Tuning an antibody Fv against a Streptomyces LuxR-related regulator

The target is a LuxR C-terminal-related transcriptional regulator from Streptomyces, possibly a single domain of it.

Target sequence, whose residues carry no prefix: MSRPGGRLTAHQLDLLRRFAAGETIQQIAVRDRVAASNVGKTAARLRARLGAKSLPHAVDIGHRLGLLGDER

Starting Fv, with heavy (H:) and light (L:) chains each numbered sequentially: VH: EVQLQQSGAELVRPGASVKLSCTTSGFGIWDTLIHWVKQRPEQGLEWIGRLLLIIDEMKYDPKFQGKATITVDTSSNTAYLHLSSLTSEDTAVYYCDGLLYPLNEHYWGPGTSVTVSS VL: DIVMTQSPSSLTVTTGEKVTMTCKSSQSLLRSSTGRDLLTWYQQKPGQSPKLLIYWMSNRESGVPDRFTGSGSGTDFTLSISGVQAEDLAVYYCQNSLNIPLTFGAGTKLELK

Predicted complex (target, then binder):
Amino acid sequence: MSRPGGRLTAHQLDLLRRFAAGETIQQIAVRDRVAASNVGKTAARLRARLGAKSLPHAVDIGHRLGLLGDER
Amino acid sequence: EVQLQQSGAELVRPGASVKLSCTTSGFGIWDTLIHWVKQRPEQGLEWIGRLLLIIDEMKYDPKFQGKATITVDTSSNTAYLHLSSLTSEDTAVYYCDGLLYPLNEHYWGPGTSVTVSS
Amino acid sequence: DIVMTQSPSSLTVTTGEKVTMTCKSSQSLLRSSTGRDLLTWYQQKPGQSPKLLIYWMSNRESGVPDRFTGSGSGTDFTLSISGVQAEDLAVYYCQNSLNIPLTFGAGTKLELK
Repeated sequence: MSRPGGRLTAHQLDLLRRFAAGETIQQIAVRDRVAASNVGKTAARLRARLGAKSLPHAVDIGHRLGLLGDER
Repeated sequence: EVQLQQSGAELVRPGASVKLSCTTSGFGIWDTLIHWVKQRPEQGLEWIGRLLLIIDEMKYDPKFQGKATITVDTSSNTAYLHLSSLTSEDTAVYYCDGLLYPLNEHYWGPGTSVTVSS
Repeated sequence: DIVMTQSPSSLTVTTGEKVTMTCKSSQSLLRSSTGRDLLTWYQQKPGQSPKLLIYWMSNRESGVPDRFTGSGSGTDFTLSISGVQAEDLAVYYCQNSLNIPLTFGAGTKLELK
């Protein structure tokens, strides 16, 4: 069965792009002045929405789909 | 089985409009990057545009803006290509092709033949 | 628009020969942020839909025989087929996958003698 459908939120897309740029959960939490656990929960939802096994896998999917500035 | 299904051949008159369908089977359209491609018999492949539903994004070759419009019905897992103000230049086979994630597999539909004749 | 120029327009060869065809882009297809050349190759056999052969210049799609090799960089790209087989009769297209519009080359037709 397929994963639940739906758009990435603007926040999820931003987070994916920041991970692709090399930012860590901790760095994002500090810069955005939010708890690291909240960044972690959003990252888990992003990963689940993409069907990714890990955050690096989610980044690779993002590149393949052109979500990260690559057209395909 | 995973595949893209396309609607049947169209014979239409100049000035009419047509709506071509591309339906995902064996997976959901939310998991797919869909492209539309035109092939005229003597002129190879032309990219028309794409649908990236996960961010609600449609992009087009500027040459096809005003000619082609991509829409989607998520409940039926179907993308549509609308072609308007048809001329003989629009006589072609129209393909959809799709990149499926996370499987990272790429499929082409069988194509829909559109013939514009007076 | 990025112009994709393929040569030759057609080739006639005997089974077992090595075939080389080229694709040149009017602009670099290198995405510096990833180090990847965003060039795609397709095969279209007579009466069939195109099939993806190679993405990102050199990555073979699943199920594509290893006799198909993509190479090149920047603006100059090559598709090679080592030991051509009868089922390789097709038109081969390259495509710019870097920037919209995602333009195709005119194709190279491979014919067998």

All structures and binding outcomes here are computed predictions rather than measurements.

The first mutant combines H:Ile54Leu, H:Pro102Ile, L:Ser32Arg and L:Ser33Leu, and is predicted to be affinity-enhancing. H:Leu54 keeps the backbone hydrogen bond with target Leu8 and the packing against Leu8 and Arg49, and also reaches Leu50. H:Ile102 rests on Gly51 as proline does. In CDR-L1, where neither serine has a steady contact, L:Arg32 grazes Asp70 and L:Leu33 lies against His63 and Leu68. The added nonpolar contact plausibly outweighs losing the H:Lys59 salt bridge to Glu71 and the H:Tyr101 backbone hydrogen bond to Arg3, though no single mutation can be credited. This mutant becomes the baseline, on which further mutations are made and judged.

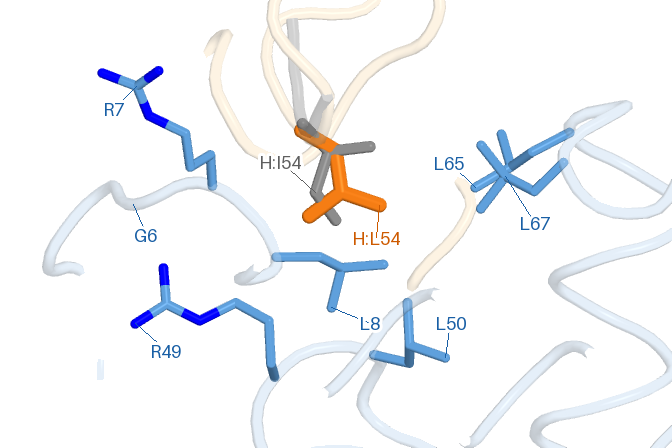
H:Ile54Leu, with the old side chain gray, the new one orange, and target residues including Leu8, Arg49 and Leu50 blue. Throughout, dashed lines are the polar contacts of just the one model drawn; the description keeps to bonds found in a majority of the models.

Introduced together, H:Ile55Tyr, H:Tyr101Lys, L:Arg31Asn and L:Leu33Thr give a predicted affinity that is severely compromised. In the baseline, H:Ile55 touches Leu67, H:Tyr101 covers Leu50, Ile61 and Leu65, L:Leu33 meets His63 and Leu68, and L:Arg31 skims the loop around Gly69. The mutant cannot be placed reliably on the target, so its contacts are unknown. Putting charged or polar groups against nonpolar surfaces is a likely cost.

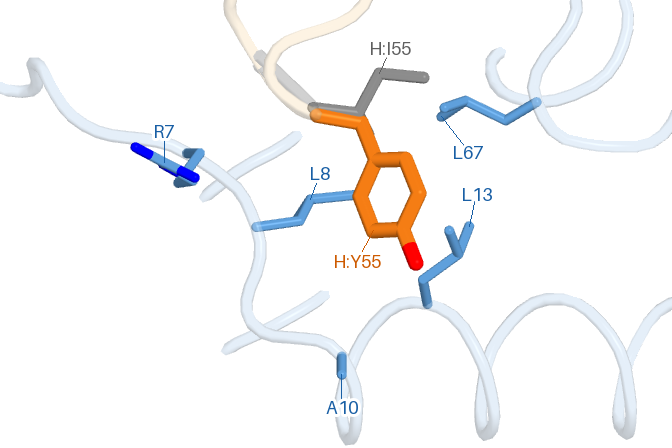
H:Ile55Tyr with target Leu8, Leu13 and Leu67.

The mutant with H:Leu99Gln, H:Tyr101His, L:Arg36Tyr and L:Trp56Gln will presumably bind far more weakly than the baseline. H:Leu99 and L:Trp56 both pack against Arg64 on a target helix, which the glutamines only brush. H:His101 keeps Leu65 but gives up Leu50 and Ile61, L:Tyr36 loses a faint contact with Asp60, and L:Leu33 leaves Leu68. Polar replacements seem to thin the packing across this face.

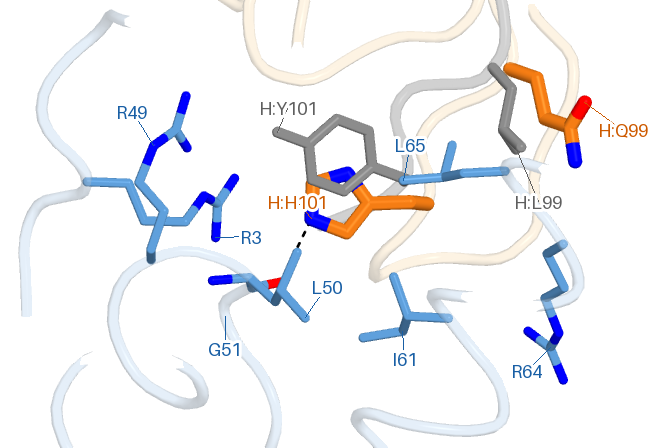
H:Tyr101His and H:Leu99Gln with target Leu50, Ile61, Arg64 and Leu65.

In the predictions, L:Thr34Ile appears to be neutral. Threonine and isoleucine both lean on His63 from CDR-L1, so the extra hydrocarbon finds no new partner. The baseline stays as it is.

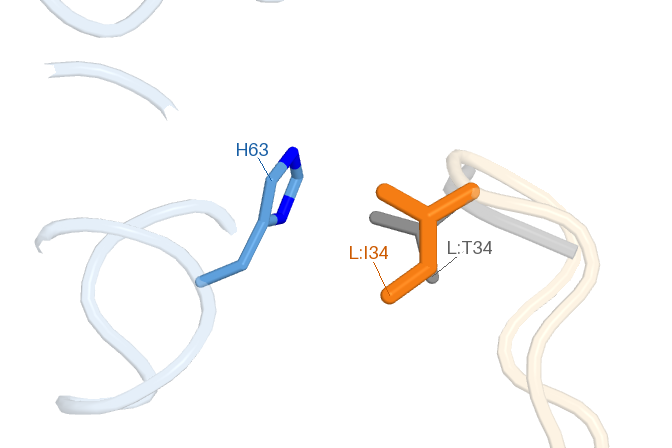
L:Thr34Ile with target His63.

As far as predicted binding goes, the set H:Asn104Lys, L:Thr34Val, L:Tyr55Gln and L:Trp56Val is detrimental. H:Lys104 trades a hydrogen bond to Arg64 for packing there and a salt bridge to Asp60, and L:Val34 stays on His63. However, L:Gln55 scarcely reaches Arg64, L:Val56 loses His63 and Arg64, and contacts elsewhere with Leu50 and Leu68 lapse. The salt bridge apparently cannot repay the loss of the aromatic rings, whose flat faces suit arginine and histidine.

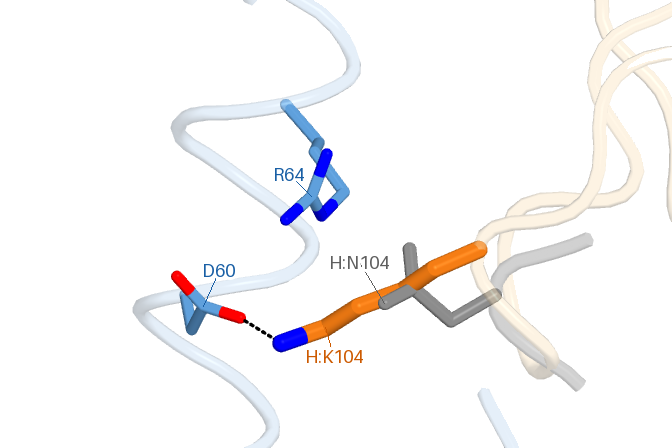
H:Asn104Lys with target Asp60 and Arg64.

The combination of H:Asp56Trp, H:Tyr101Lys, H:Asn104Tyr and L:Arg31Trp is computed to be strongly affinity-reducing. There are new contacts: H:Tyr104 spreads over Asp60, Ile61 and Arg64, and L:Trp31 over His63, Leu68 and Gly69. But H:Trp56 replaces a salt bridge to Arg7 with packing. H:Lys101, although hydrogen bonded to the backbone of Arg49 and Leu50, brings a positive charge onto the hydrophobic patch and close to Arg49. Burying that charge beside another may cost more than the added contacts return.

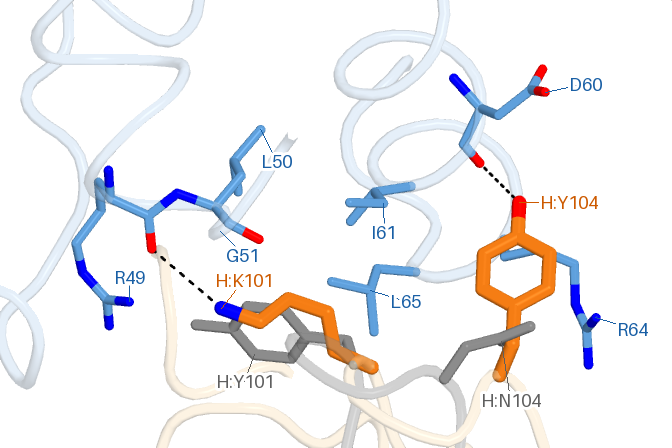
H:Tyr101Lys and H:Asn104Tyr with target Arg49, Leu50, Asp60, Ile61 and Arg64.

Introduced alone, H:Leu99Tyr leaves the predicted affinity conserved. This CDR-H3 position still packs against Arg64 and now reaches Leu65, while H:Ile102 picks up Arg3. The ring fits but brings no clear gain, so the baseline keeps leucine.

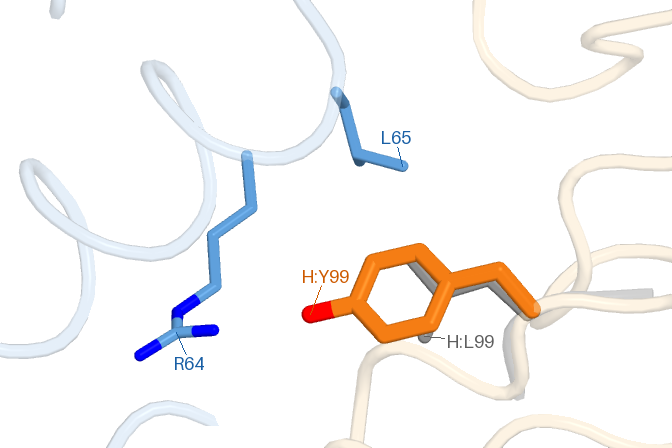
H:Leu99Tyr with target Arg64 and Leu65.

The H:Tyr101Phe mutant is expected to bind more strongly than the baseline. The ring stays on Leu50 and Leu65, though not on Ile61 in this model. The light chain gains packing, with L:Arg31 on His63, L:Leu33 on Ala20 and L:Trp56 on Asp60. Since only a hydroxyl is removed, a reasonable inference is that the patch prefers a wholly nonpolar ring. H:Phe101 joins the baseline.

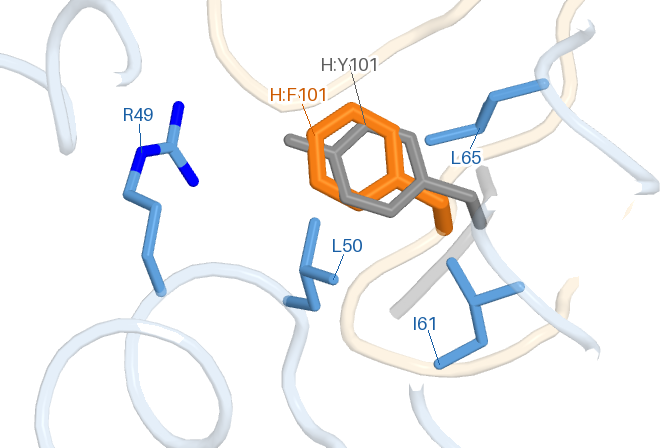
H:Tyr101Phe with target Leu50, Ile61 and Leu65.

By computation, H:Phe101Thr appears to compromise binding severely. Threonine touches Ile61 and Leu65 but misses Leu50. The H:Trp30 backbone hydrogen bond to Arg49 and the light-chain packing on Ala20 and Asp60 disappear, and new contacts with Arg3 do not compensate. A short, partly polar side chain probably cannot fill the space that phenylalanine occupies.

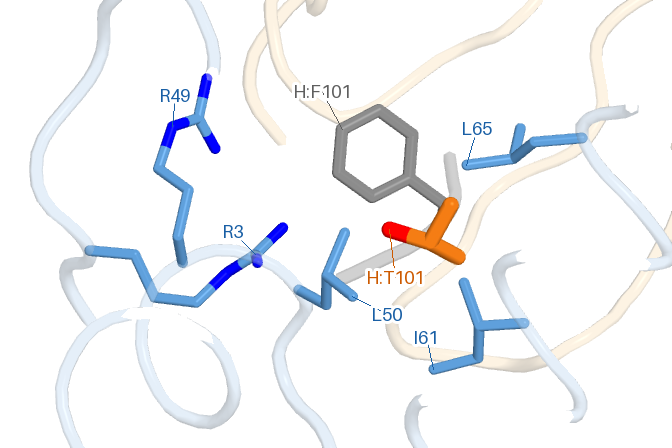
H:Phe101Thr with target Arg3, Leu50, Ile61 and Leu65.

For modelled binding, L:Leu38Ile is neutral. Leucine touches His63, whereas its isomer has no lasting contact with the target, which suggests that this leucine contact is worth little. The mutation is not kept.

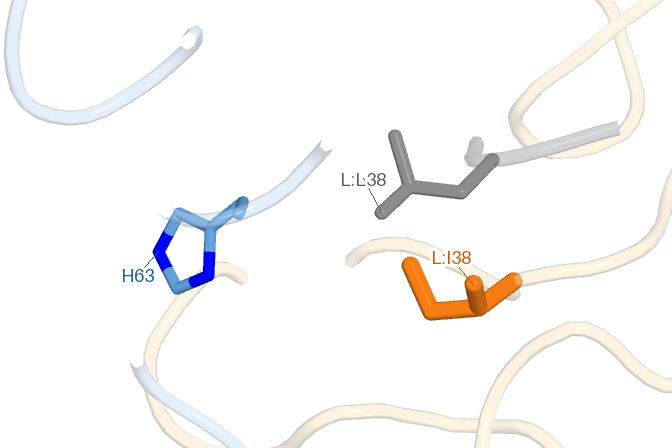
L:Leu38Ile with target His63.

L:Asn99Asp is predicted to be an affinity-neutral change. The CDR-L3 asparagine only grazes Asp70 and Arg72, while aspartate forms a salt bridge with Arg72, which L:Arg32 now touches too. Arg72 ends the target sequence, where mobility and exposure to water may make an ion pair cheap to break. The baseline is unchanged.

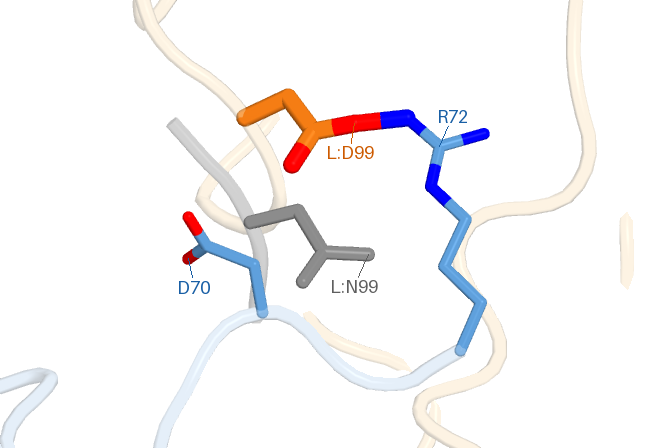
L:Asn99Asp with target Asp70 and Arg72.

Introduced as a pair, L:Thr34Ala and L:Leu38Phe give an improved predicted affinity. L:Thr34 has no steady contact in the current baseline, but L:Ala34 settles against His63, and L:Phe38 takes over the leucine's contact with the same histidine. A small side chain and an aromatic one may fit more snugly around the imidazole ring, although their contributions cannot be separated. Both enter the baseline.

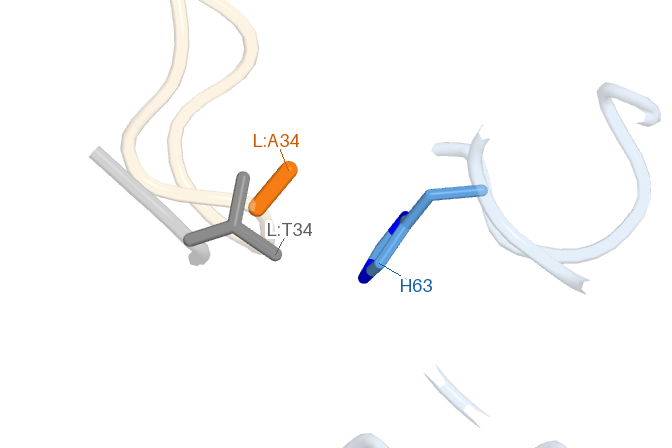
L:Thr34Ala with target His63, the old binder superimposed on the new pose.

The mutant carrying H:Trp30Asp and H:Asn104Asp will presumably bind on par with the baseline. In CDR-H1, H:Asp30 gives up packing on Gly6 and Arg7 but retains the backbone hydrogen bond to Arg49. H:Asp104 turns the hydrogen bond with Arg64 into a salt bridge, and H:Leu53 gains a backbone hydrogen bond to Arg7. Gains and losses may cancel, or each may be small. Neither mutation is carried forward.

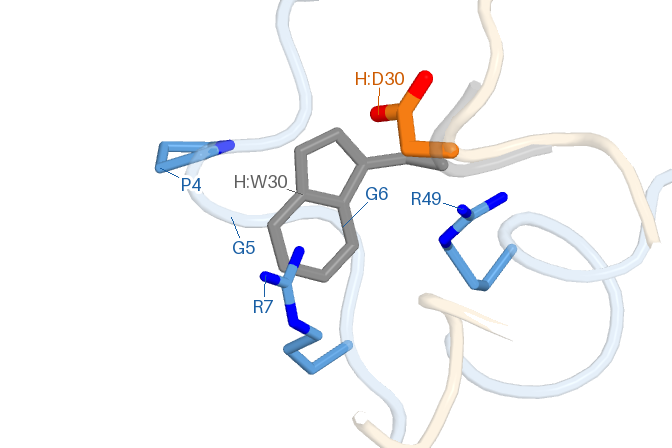
H:Trp30Asp with target Gly6, Arg7 and Arg49.

In the models, H:Asp31Phe with L:Leu33Phe appears to weaken binding greatly. H:Phe31 loses the salt bridge to Arg49 and finds nothing in its place, and H:Trp30 and H:Leu54 also let go of that arginine. L:Phe33 lies against Glu71 instead of His63, and L:Trp56 loses His63 as well. Disruption around Arg49, His63 or both could account for the drop.

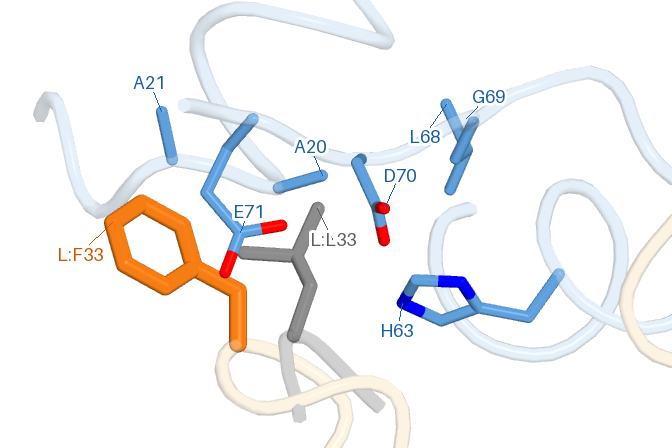
L:Leu33Phe with target His63, Leu68 and Glu71.

As far as predicted binding goes, H:Leu54Gly is highly detrimental. The CDR-H2 leucine packs against Leu8 and Arg49 while its backbone pairs with that of Leu8. With glycine, no dependable model of the complex emerges. Glycine could in principle make the same hydrogen bond, so the side chain probably matters both for packing and for keeping the loop in shape.

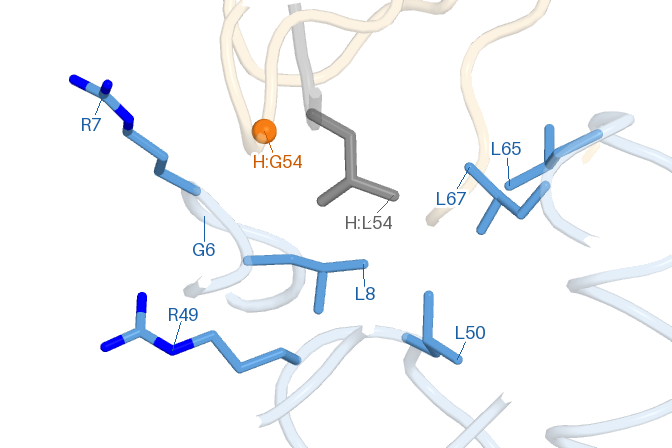
H:Leu54Gly with target Leu8, Arg49 and Leu50.

H:Phe27Tyr with L:Arg32Gln is computed to be affinity-neutral. Neither the CDR-H1 position nor the CDR-L1 position holds a steady contact before or after mutation, which fits the lack of effect. The baseline stands.

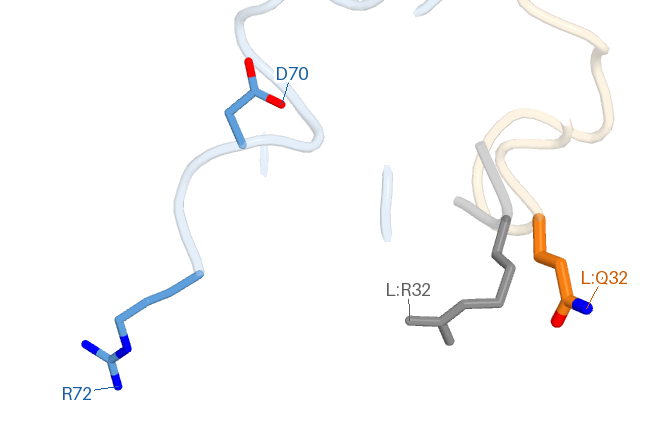
L:Arg32Gln with target Asp70 and Arg72.

Introduced together, L:Arg36His and L:Tyr55Leu conserve the predicted affinity. L:His36 loses a salt bridge to Asp60, while L:Leu55, in the framework, packs against Arg64 as tyrosine does. This suggests that the salt bridge is dispensable and that the packing at L:55 does not require a ring. Neither mutation is kept.

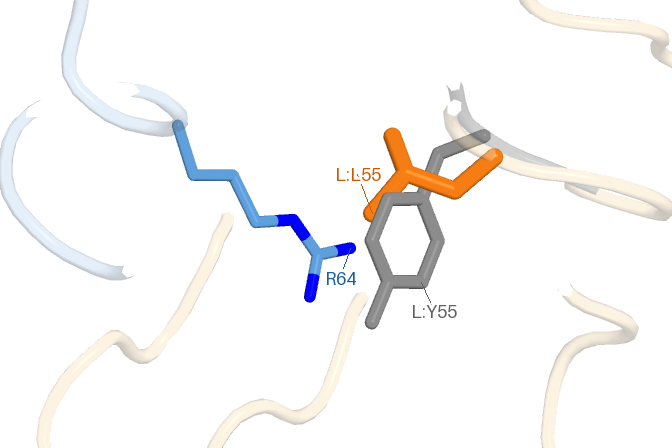
L:Tyr55Leu with target Arg64.

The best design overall carries H:Ile54Leu, H:Tyr101Phe, H:Pro102Ile, L:Ser32Arg, L:Ser33Leu, L:Thr34Ala and L:Leu38Phe. It is predicted to bind far better than the starting Fv, and its interface is modelled with confidence.

Final sequence: VH: EVQLQQSGAELVRPGASVKLSCTTSGFGIWDTLIHWVKQRPEQGLEWIGRLLLLIDEMKYDPKFQGKATITVDTSSNTAYLHLSSLTSEDTAVYYCDGLLFILNEHYWGPGTSVTVSS VL: DIVMTQSPSSLTVTTGEKVTMTCKSSQSLLRRLAGRDFLTWYQQKPGQSPKLLIYWMSNRESGVPDRFTGSGSGTDFTLSISGVQAEDLAVYYCQNSLNIPLTFGAGTKLELK

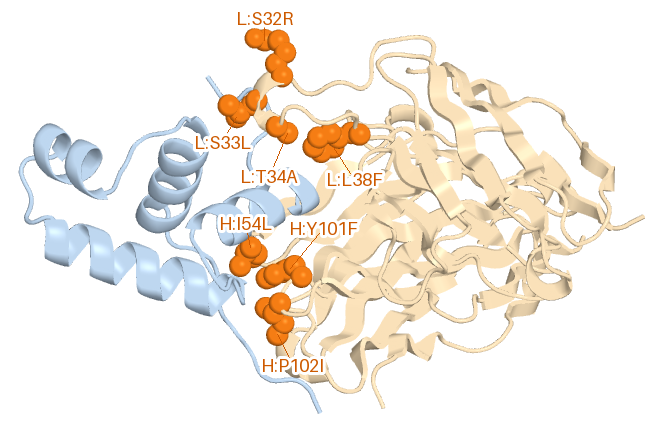
The whole final complex, with the target pale blue, the binder pale orange and the side chains that differ from the start as orange spheres.

Against this target, the predictions favor well-fitted nonpolar side chains at two heavy-chain positions. Phenylalanine is the best residue tried at H:101, over target Leu50, Ile61 and Leu65. Leucine at H:54 packs against Leu8 and Arg49 and bonds to the Leu8 backbone. Around them, H:Leu33, H:Leu52 and H:Ile55 cover Leu65 and Leu67, while H:Asp31 and the backbone at H:30 hold Arg49.

On the target helix bearing His63 and Arg64, the predictions favor L:Leu33, L:Ala34 and L:Phe38 around the histidine and L:Trp56 across both residues, though this evidence comes from combined mutations. Arg64 accepts leucine or tyrosine at H:99 and L:55, with a polar partner such as asparagine or aspartate at H:104.

The predictions argue most directly against threonine at H:101 and glycine at H:54. They also disfavor combinations that put lysine or histidine at H:101, remove L:Trp56, or replace H:Asp31 and L:Leu33 with phenylalanine. Extra salt bridges to Asp60, Arg64 or Arg72 bring no predicted gain in the mutants that make them, so the fit of the nonpolar core appears to matter more than added ion pairs.